# Fitting a helical minibinder to an Alicyclobacillus UPF0122 protein

The surface covered by the binder lay mostly on helices in the C-terminal half of the target, the UPF0122 protein SAMN05421799_109149 from Alicyclobacillus. It was rich in methionine, leucine and alanine, with charged residues scattered among them. The two helices of an 84-residue minibinder ran across it.

Target sequence: MTVFENPDSMRDVTRVGDLYAFYEPLLTERQRQIVELYHFEDMSLGEIAEVLSISRQAVHDQLRRVEEQLESYEAALHLRELAQAERKAWERMVEAWSEAARHVPEEVRRRMDDAMRAMADTVAILLGGDADVRKPVE

Starting binder: LERFLRIRKEFLDIMEEAAELFKKKIERKLEEIEDDDDDDDDAEEELEELEAELREFARAMRKLEKTYYLFTAAFEIRHKRANQ

The predicted pose of the binder on its target:
């Protein structure tokens, strides 16, 4: 069990990963590489420094700058905040329906369950979490 | 987006049908209680259970309507901003 050093640091790790999912198309390839090595491959600063042939301090500085840039994008666009609100509202809607569903015939329950599945699929297609889907390259 | 708007309308239609069918169920159960020649204790307990069911359904449907509007508003804002 890992001891938390700093609540803000723990929040930043999760938050940076989330912001990356929304904004990685706006980063340079080097910036994406460093974030992926540190946040998704769980490499230490020292390991990254060896791979990239730069100092440990340079890795730290580059990570900090990328995190600041991701926060700047979020301050302007709020995509993570909006997605979080959307997910919370969806979860509460599903819960509210499950409470009402006990009181209605099975045919109506099945229609709503089908509609909810269709909506979840449609939202995923329209707003997808796949960062690899981008505008066509010309 | 057209598919999203169509499904959104389907949610409203289903909620309205659910409410209508629930009303009919309550009316039918009330008539059954009034037609029953059983003693007063059974009828009073049945009425209390019916009232509780009515309150529970109404609360759930109000919550559903509120969360439906919150979800669709959140989606529309995020969709618009993601496509700017």
């Amino acid at each position: 069990m890992t001891v938390f050093e700093n609540p803000d640091s723990m929040r930043d790790v999760t938050r940076v990963g989330d912001l990356y999912a929304f904004y990685e198309p706006l980063l340079t390839e080097r910036q994406r590489q460093i974030v992926e090595l540190y946040h998704f491959e769980d490499m230490s600063l020292g390991e990254i420094a060896e791979v990239l042939s730069i100092s440990r301090q340079a890795v730290h500085d580059q990570l900090r700058r990328v995190e600041e840039q991701l926060e700047s994008y979020e301050a302007a666009l709020h995509l993570r905040e909006l997605a979080q609100a959307e997910r919370k509202a969806w979860e509460r809607m599903v819960e509210a329906w499950s409470e009402a569903a006990r009181h209605v015939p099975e045919e109506v329950r099945r229609r709503m369950d089908d509609a909810m599945r269709a909506m979840a699929d449609t939202v995923a297609i329209l707003l997808g979490g796949d960062a690899d889907v981008r505008k066509p390259v010309e | 987006l057209e598919r999203f708007l169509r499904i959104r309308k389907e949610f409203l239609d289903i909620m309205e049908e659910a409410a209508e069918l629930f009303k009919k169920k309550i009316e039918r159960k009330l008539e059954e209680i009034e037609d029953d020649d059983d003693d007063d204790d059974d009828a009073e307990e049945e009425l209390e259970e019916l009232e509780a069911e009515l309150r529970e359904f109404a609360r759930a449907m109000r919550k559903l309507e509120k969360t439906y509007y919150l979800f669709t508003a959140a989606f529309e804002i995020r969709h618009k901003r993601a496509n700017q």

All complexes described here were models, and every binding outcome was predicted from them rather than measured. Each variant was compared with the parent sequence, meaning the best design up to that point. Changes always refer to the binder, whose first helix included positions 3 to 25 and whose second included positions 53 to 82.

## 1. E56Q, F57Q and T67Y

Bearing E56Q, F57Q and T67Y, the binder was predicted to bind less strongly. Neutral Q56 lost the salt bridge to target R102. F57 had rested against target A100, H103 and V104, but polar Q57 reached only H103, while Y67 kept the threonine's partners, target R92 and M93. Losing both a charge pair and nonpolar contact probably contributed, and the parent sequence was retained.

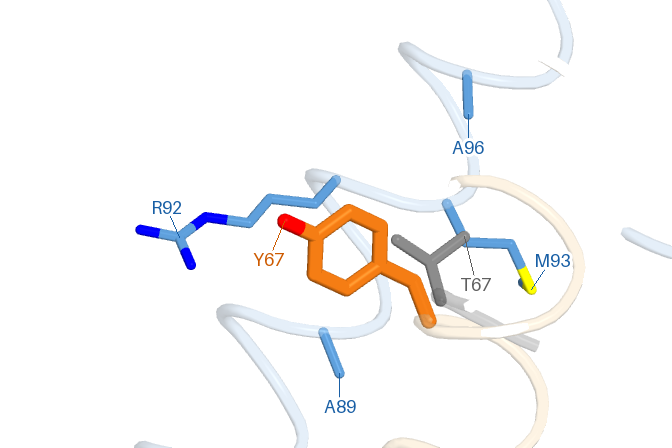
T67Y beside target A89, R92, M93 and A96, with the old side chain gray, the new one orange and target residues blue. Throughout, dashed lines are the polar contacts of just the one model drawn; some don't hold up in repeat predictions, and the text doesn't count them.

## 2. I7L, I14F and A82E

For I7L, I14F and A82E, the computed result was much weaker binding, and the variant was discarded. No reliable complex emerged. Previously, I7 had lain against target A118 and M119, and I14 against target R111 and M112; binder A82 had grazed target L79 and L127. A bulky ring at 14 or a charge near those leucines may have fitted poorly.

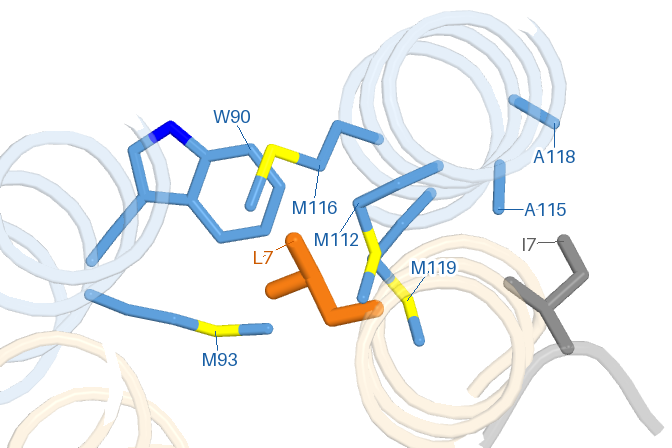
I7L overlaid on the parent pose, near target A115, A118 and M119.

## 3. T67A, F71Y and F75V

When introduced together, T67A, F71Y and F75V improved predicted binding. A67 kept contact with target R92 and M93. Y71 retained target E86, W90 and M119, gave up A89, and gained M93 and V123. The smaller V75 still met target E86 and V123 but released L126 and L127, and binder F4 now touched target L126. Trimming positions 67 and 75 may have let the ring between them settle better. All three changes entered the parent sequence.

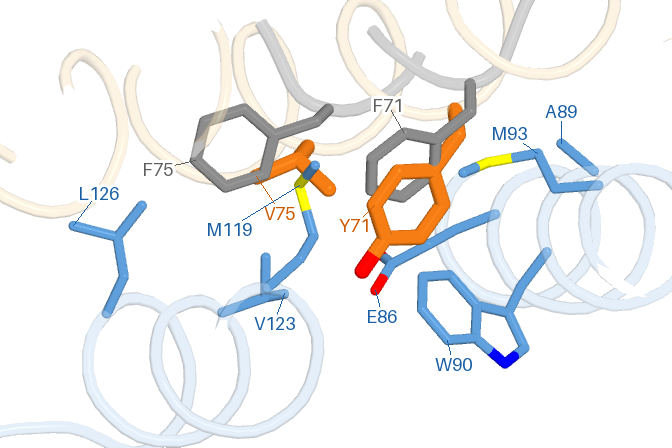
F71Y and F75V among target E86, W90, M93, M119, V123 and L126.

## 4. R3Y, E53Y and R78Q

With R3Y, E53Y and R78Q, the binder was expected to bind far less strongly. Y3 lost touch with target T122, and Y53 lay against target H103 without the glutamate's hydrogen bond. Q78 gave up the salt bridge to target E86 and hydrogen-bonded to the backbone of target F22 instead. The binder shifted, perhaps because polar links at both ends had gone. None of the changes was kept.

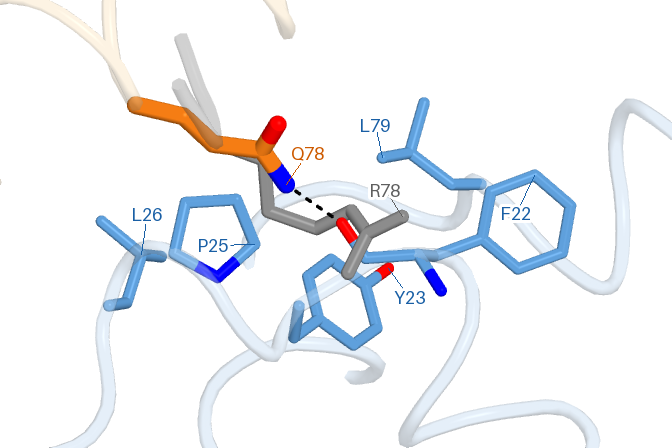
R78Q near target F22, L26 and L79, with the parent overlaid on the variant's pose.

## 5. R8E, E17P and F57V

Modelling R8E, E17P and F57V gave much weaker binding, so the parent sequence stood. The binder adopted a different pose, with V57 on target A89 and M93, away from the phenylalanine's site. P17 lost the salt bridge to target R111, and proline also tends to disrupt helices. E8 lay against target M119, which the arginine had only brushed, but sat near the like charge of target E86.

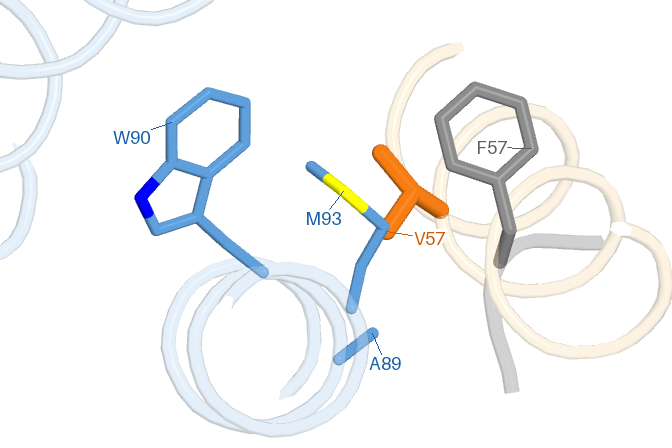
F57V near target A89, W90 and M93, with the parent overlaid on the variant's pose.

## 6. I7L, F11I and Y68H

In combination, I7L, F11I and Y68H had little effect on predicted binding and were not adopted. L7 kept target A118 and M119 but lost A115. I11 exchanged target M93 for A115 while holding M112, M116 and M119, and H68 settled against target M93, which the tyrosine had scarcely reached. This methionine-rich patch apparently accepted nonpolar side chains of different shapes.

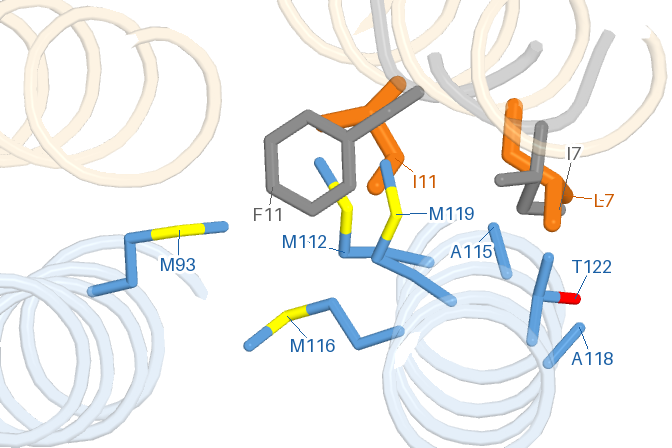
F11I and I7L beside target M93, M112, A115, M116, A118 and M119.

## 7. E17D, M61L and A74N

Carrying E17D, M61L and A74N, the binder bound less strongly in the prediction and was set aside. D17 preserved the salt bridge to target R111, and N74 still touched target E86. Branched L61, however, lost the methionine's contact with target A100. Aspartate and asparagine also favor helices less than the residues they replaced, which may have added to the cost.

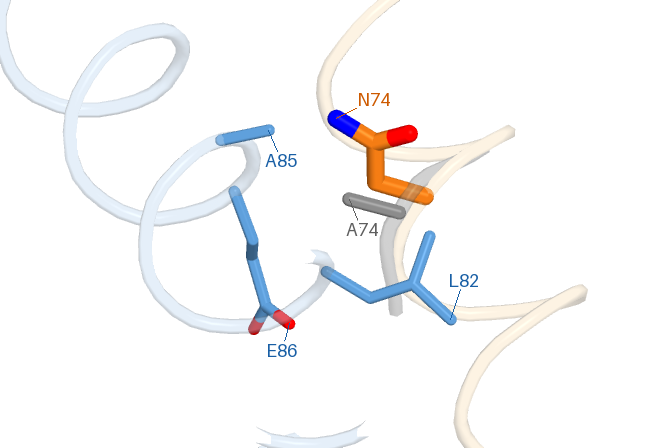
A74N beside target L82, A85 and E86.

## 8. E53L, A60K and M61L

The computed outcome of E53L, A60K and M61L was much weaker binding, and the changes were dropped. The model found no dependable placement. Leucine could not supply the hydrogen bond from E53 to target H103. A60 had sat against target E99 and A100, possibly too closely to admit lysine, and M61 had also rested on target A100.

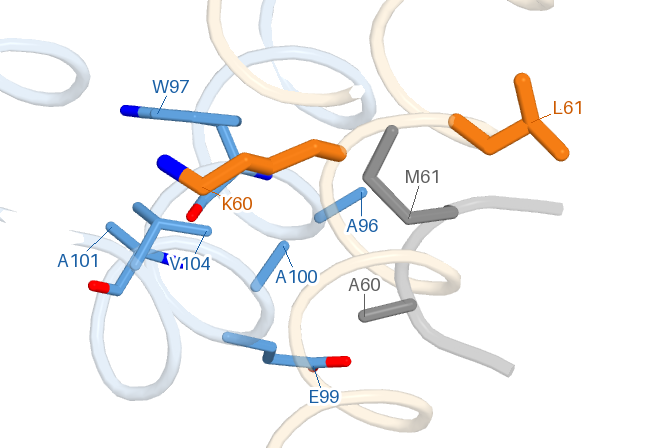
M61L and A60K overlaid on the parent pose, near target W97, E99, A100 and V104.

## 9. E56L, L64I and L70M

Introducing E56L, L64I and L70M impaired predicted binding, leaving the parent sequence in place. Nonpolar L56 lost the salt bridge to target R102 and a hydrogen bond to target H103. I64 kept target W97 but traded M93 for A96, while position 70 remained marginal beside target A89. The lost polar links or the altered packing at 64 could have been responsible.

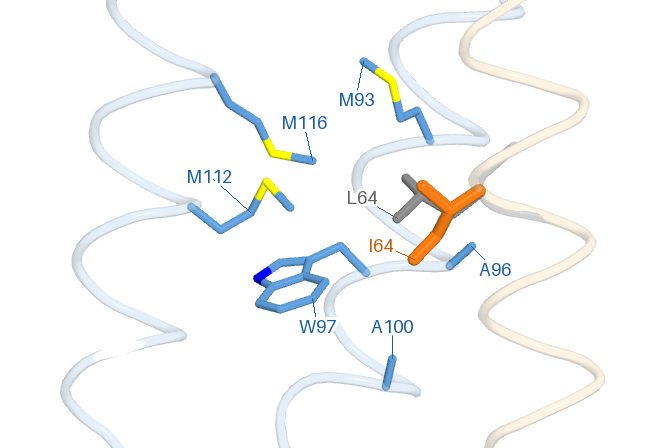
L64I among target M93, A96, W97 and A100.

## 10. F57I, A67P and Y71Q

Bearing F57I, A67P and Y71Q, the binder was predicted to bind far less strongly and was rejected. No trustworthy pose was obtained. The changes removed one ring from target A100, H103 and V104 and another from the patch around target W90. They also placed proline mid-helix, opposite target R92 and M93. Any of these could have unseated the second helix.

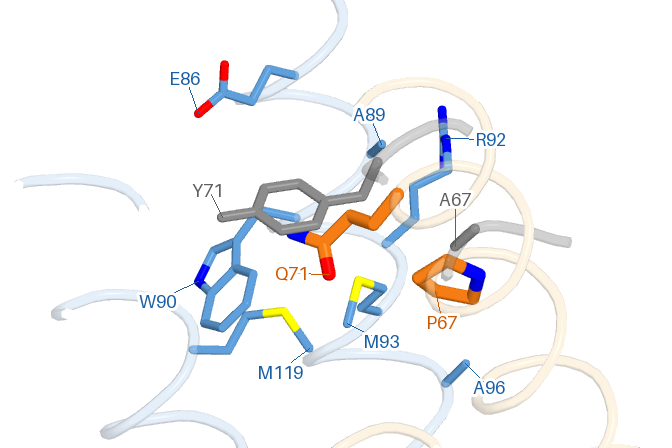
Y71Q and A67P overlaid on the parent pose, near target E86, W90, R92, M93 and M119.

## 11. K63R, A74I and R78L

For K63R, A74I and R78L, computed binding was essentially unaltered, and the parent sequence remained. R63 kept the salt bridge to target E99 and added contact with A96. I74 reached beyond target E86 to L82 and A85. L78 could not pair with the charge of target E86 but stayed against target L79, L82 and L127, so nonpolar packing may have compensated.

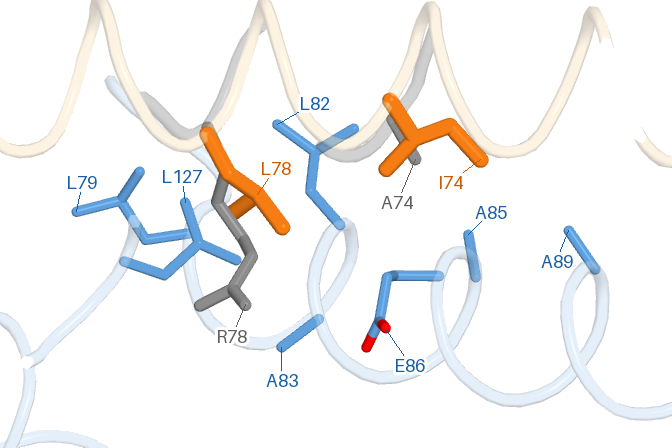
R78L and A74I beside target L79, L82, A85, E86 and L127.

## 12. E56D, A67G and I77A

Together, E56D, A67G and I77A left predicted binding about the same and were not carried forward. The shorter D56 lost its links to target R102 and H103, and G67 only skimmed target R92 and M93. Binder A77 still met target L82. The salt bridge at 56 therefore seemed dispensable, at least in this combination.

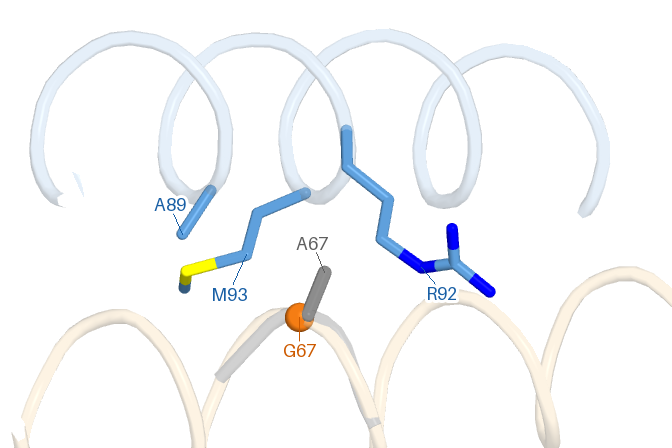
A67G beside target A89, R92 and M93.

## 13. F4Y, F11T and A60P

With F4Y, F11T and A60P, the binder was expected to bind less strongly, and the variant was passed over. Y4 traded target V123 for M119 and hydrogen-bonded to target E86. Small, polar T11 touched only target A115, abandoning the methionines that F11 had covered. P60 met target A89, R92 and M93 instead of E99 and A100, suggesting that the helix had slid.

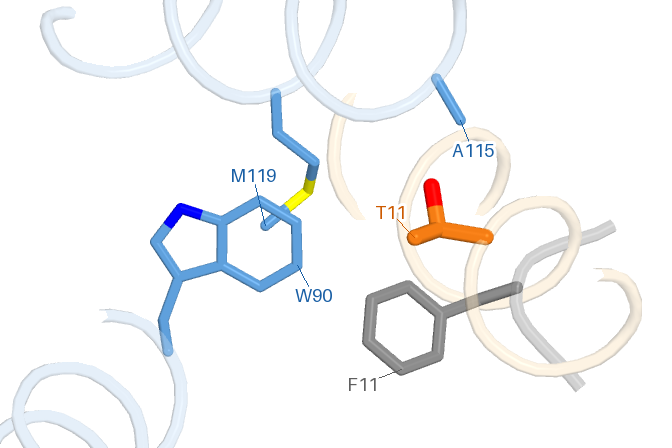
F11T near target W90, A115 and M119, with the parent overlaid on the variant's pose.

## 14. F22S, F57L and A60H

Modelling F22S, F57L and A60H gave weaker binding, so none was retained. Binder S22 hardly reached target H103, on which the phenylalanine had rested. The pose shifted, carrying L57 to target A89, W90 and M93, and H60 to target A85, E86 and A89. Removing two rings around target H103 while enlarging position 60 probably disfavored the original alignment.

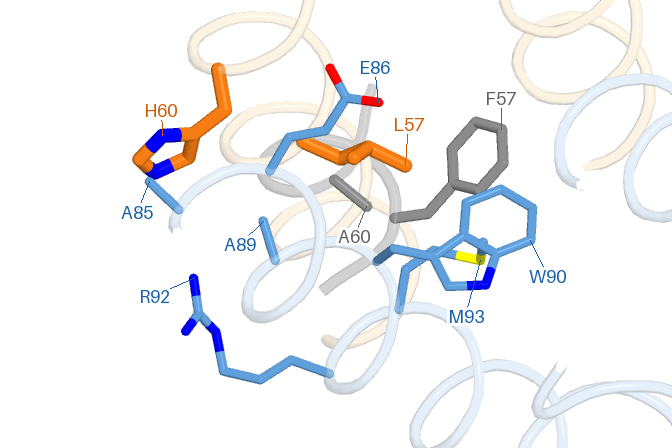
F57L and A60H near target A85, E86, A89, W90 and M93, with the parent overlaid on the variant's pose.

## 15. K66E, R81I and A82L

When introduced into the binder, K66E, R81I and A82L improved predicted binding. Position 66 made no lasting target contact before or after. I81 gave up a hydrogen bond to the backbone of target L77 but lay against target L77 and L79. Binder L82 packed against target L79 and L127, where alanine had barely reached. Covering this leucine cluster plausibly explained the gain, although no change was tested alone. The variant became the parent sequence.

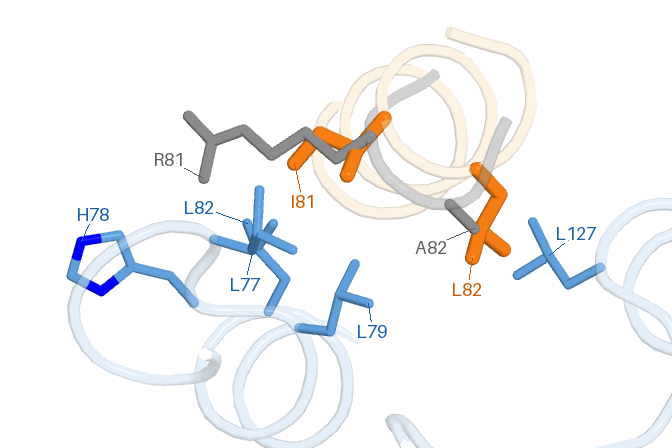
R81I and A82L beside target L77, L79, L82 and L127.

## 16. A67M, Y68F and H79M

Carrying A67M, Y68F and H79M, the binder bound less strongly in the prediction and was discarded. M67 kept target R92 and M93, F68 added target M119 to M93, and binder M79 added target L127 to L126. Nearby, binder K63 lost its salt bridge to target E99. Extra bulk at 67 may have disturbed the fit, but the contacts offered no clear explanation.

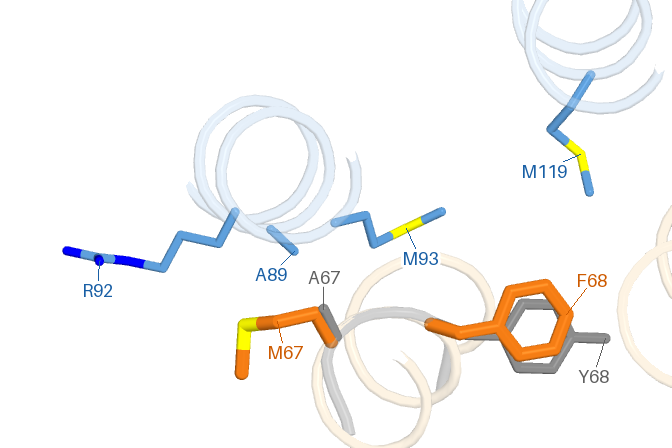
A67M and Y68F beside target A89, R92, M93 and M119.

## 17. E17I, F57L and R78K

The computed result for E17I, F57L and R78K was much weaker binding, and the parent sequence was kept. I17 could not form the salt bridge to target R111. L57 held target A100 and H103 but lost V104, and binder K25 lost its hydrogen bond to the backbone of target H103. K78 still paired with target E86, so the cost more likely arose near 17 and 57.

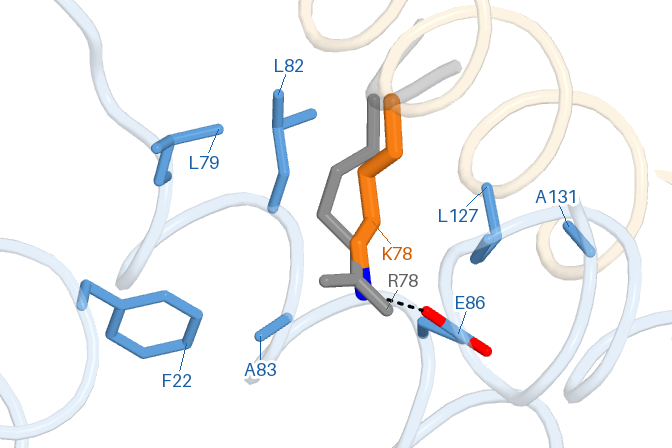
R78K among target L79, L82, A83, E86 and L127.

## 18. F4Y, K25R and Y68F

Introducing F4Y, K25R and Y68F had little effect on predicted binding, and they were not adopted. Y4 kept target V123 and L126 while trading T122 for M119. R25 preserved the hydrogen bond to the backbone of target H103, and F68 remained on target M93. Each replacement apparently resembled its predecessor closely enough to do the same job.

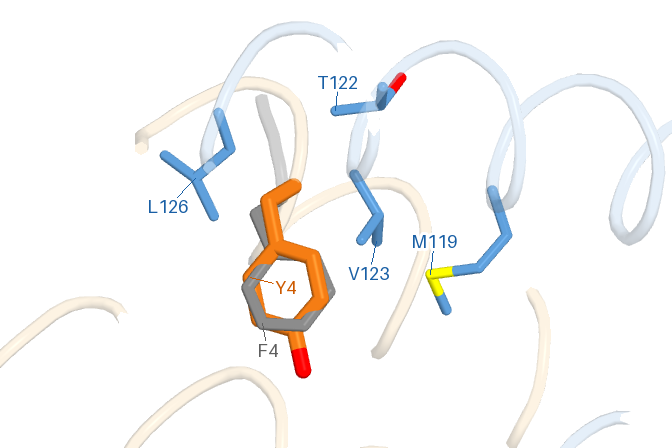
F4Y beside target M119, T122, V123 and L126.

## The resulting design and the target's preferences

The best design was variant 15, which combined T67A, F71Y and F75V with K66E, R81I and A82L. It was predicted to bind far more strongly than the starting binder, through a confidently modelled interface.

Final binder: LERFLRIRKEFLDIMEEAAELFKKKIERKLEEIEDDDDDDDDAEEELEELEAELREFARAMRKLEEAYYLYTAAVEIRHKILNQ

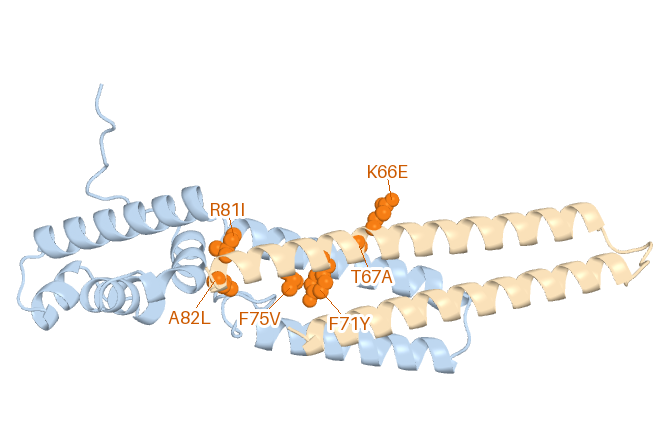
The final complex, with the target pale blue, the binder pale orange and side chains that differ from the start as orange spheres.

Because changes came in groups, preferences at single positions remained inferences. The predictions favored a nonpolar core, with aromatic residues at binder position 4, hydrophobic ones at 7, 11, 14 and 64, and tyrosine at 71 against target W90, M93 and M119. They also favored alanine at 67, valine at 75, and aliphatic residues at binder positions 81 and 82 to cover the target's leucine cluster.

Around target A100 and H103, the predictions favored keeping binder E53, F57, A60 and M61, along with E17 opposite target R111; every variant that replaced one of these fared worse. Binder K25 and K63 supplied further polar links, and arginine could serve at either. The salt bridges from 56 and 78 appeared more negotiable. The changes to avoid, by these predictions, were proline within either helix, bulky side chains at 60 or 67, polar replacements at 11, and loss of the rings at 57 and 71.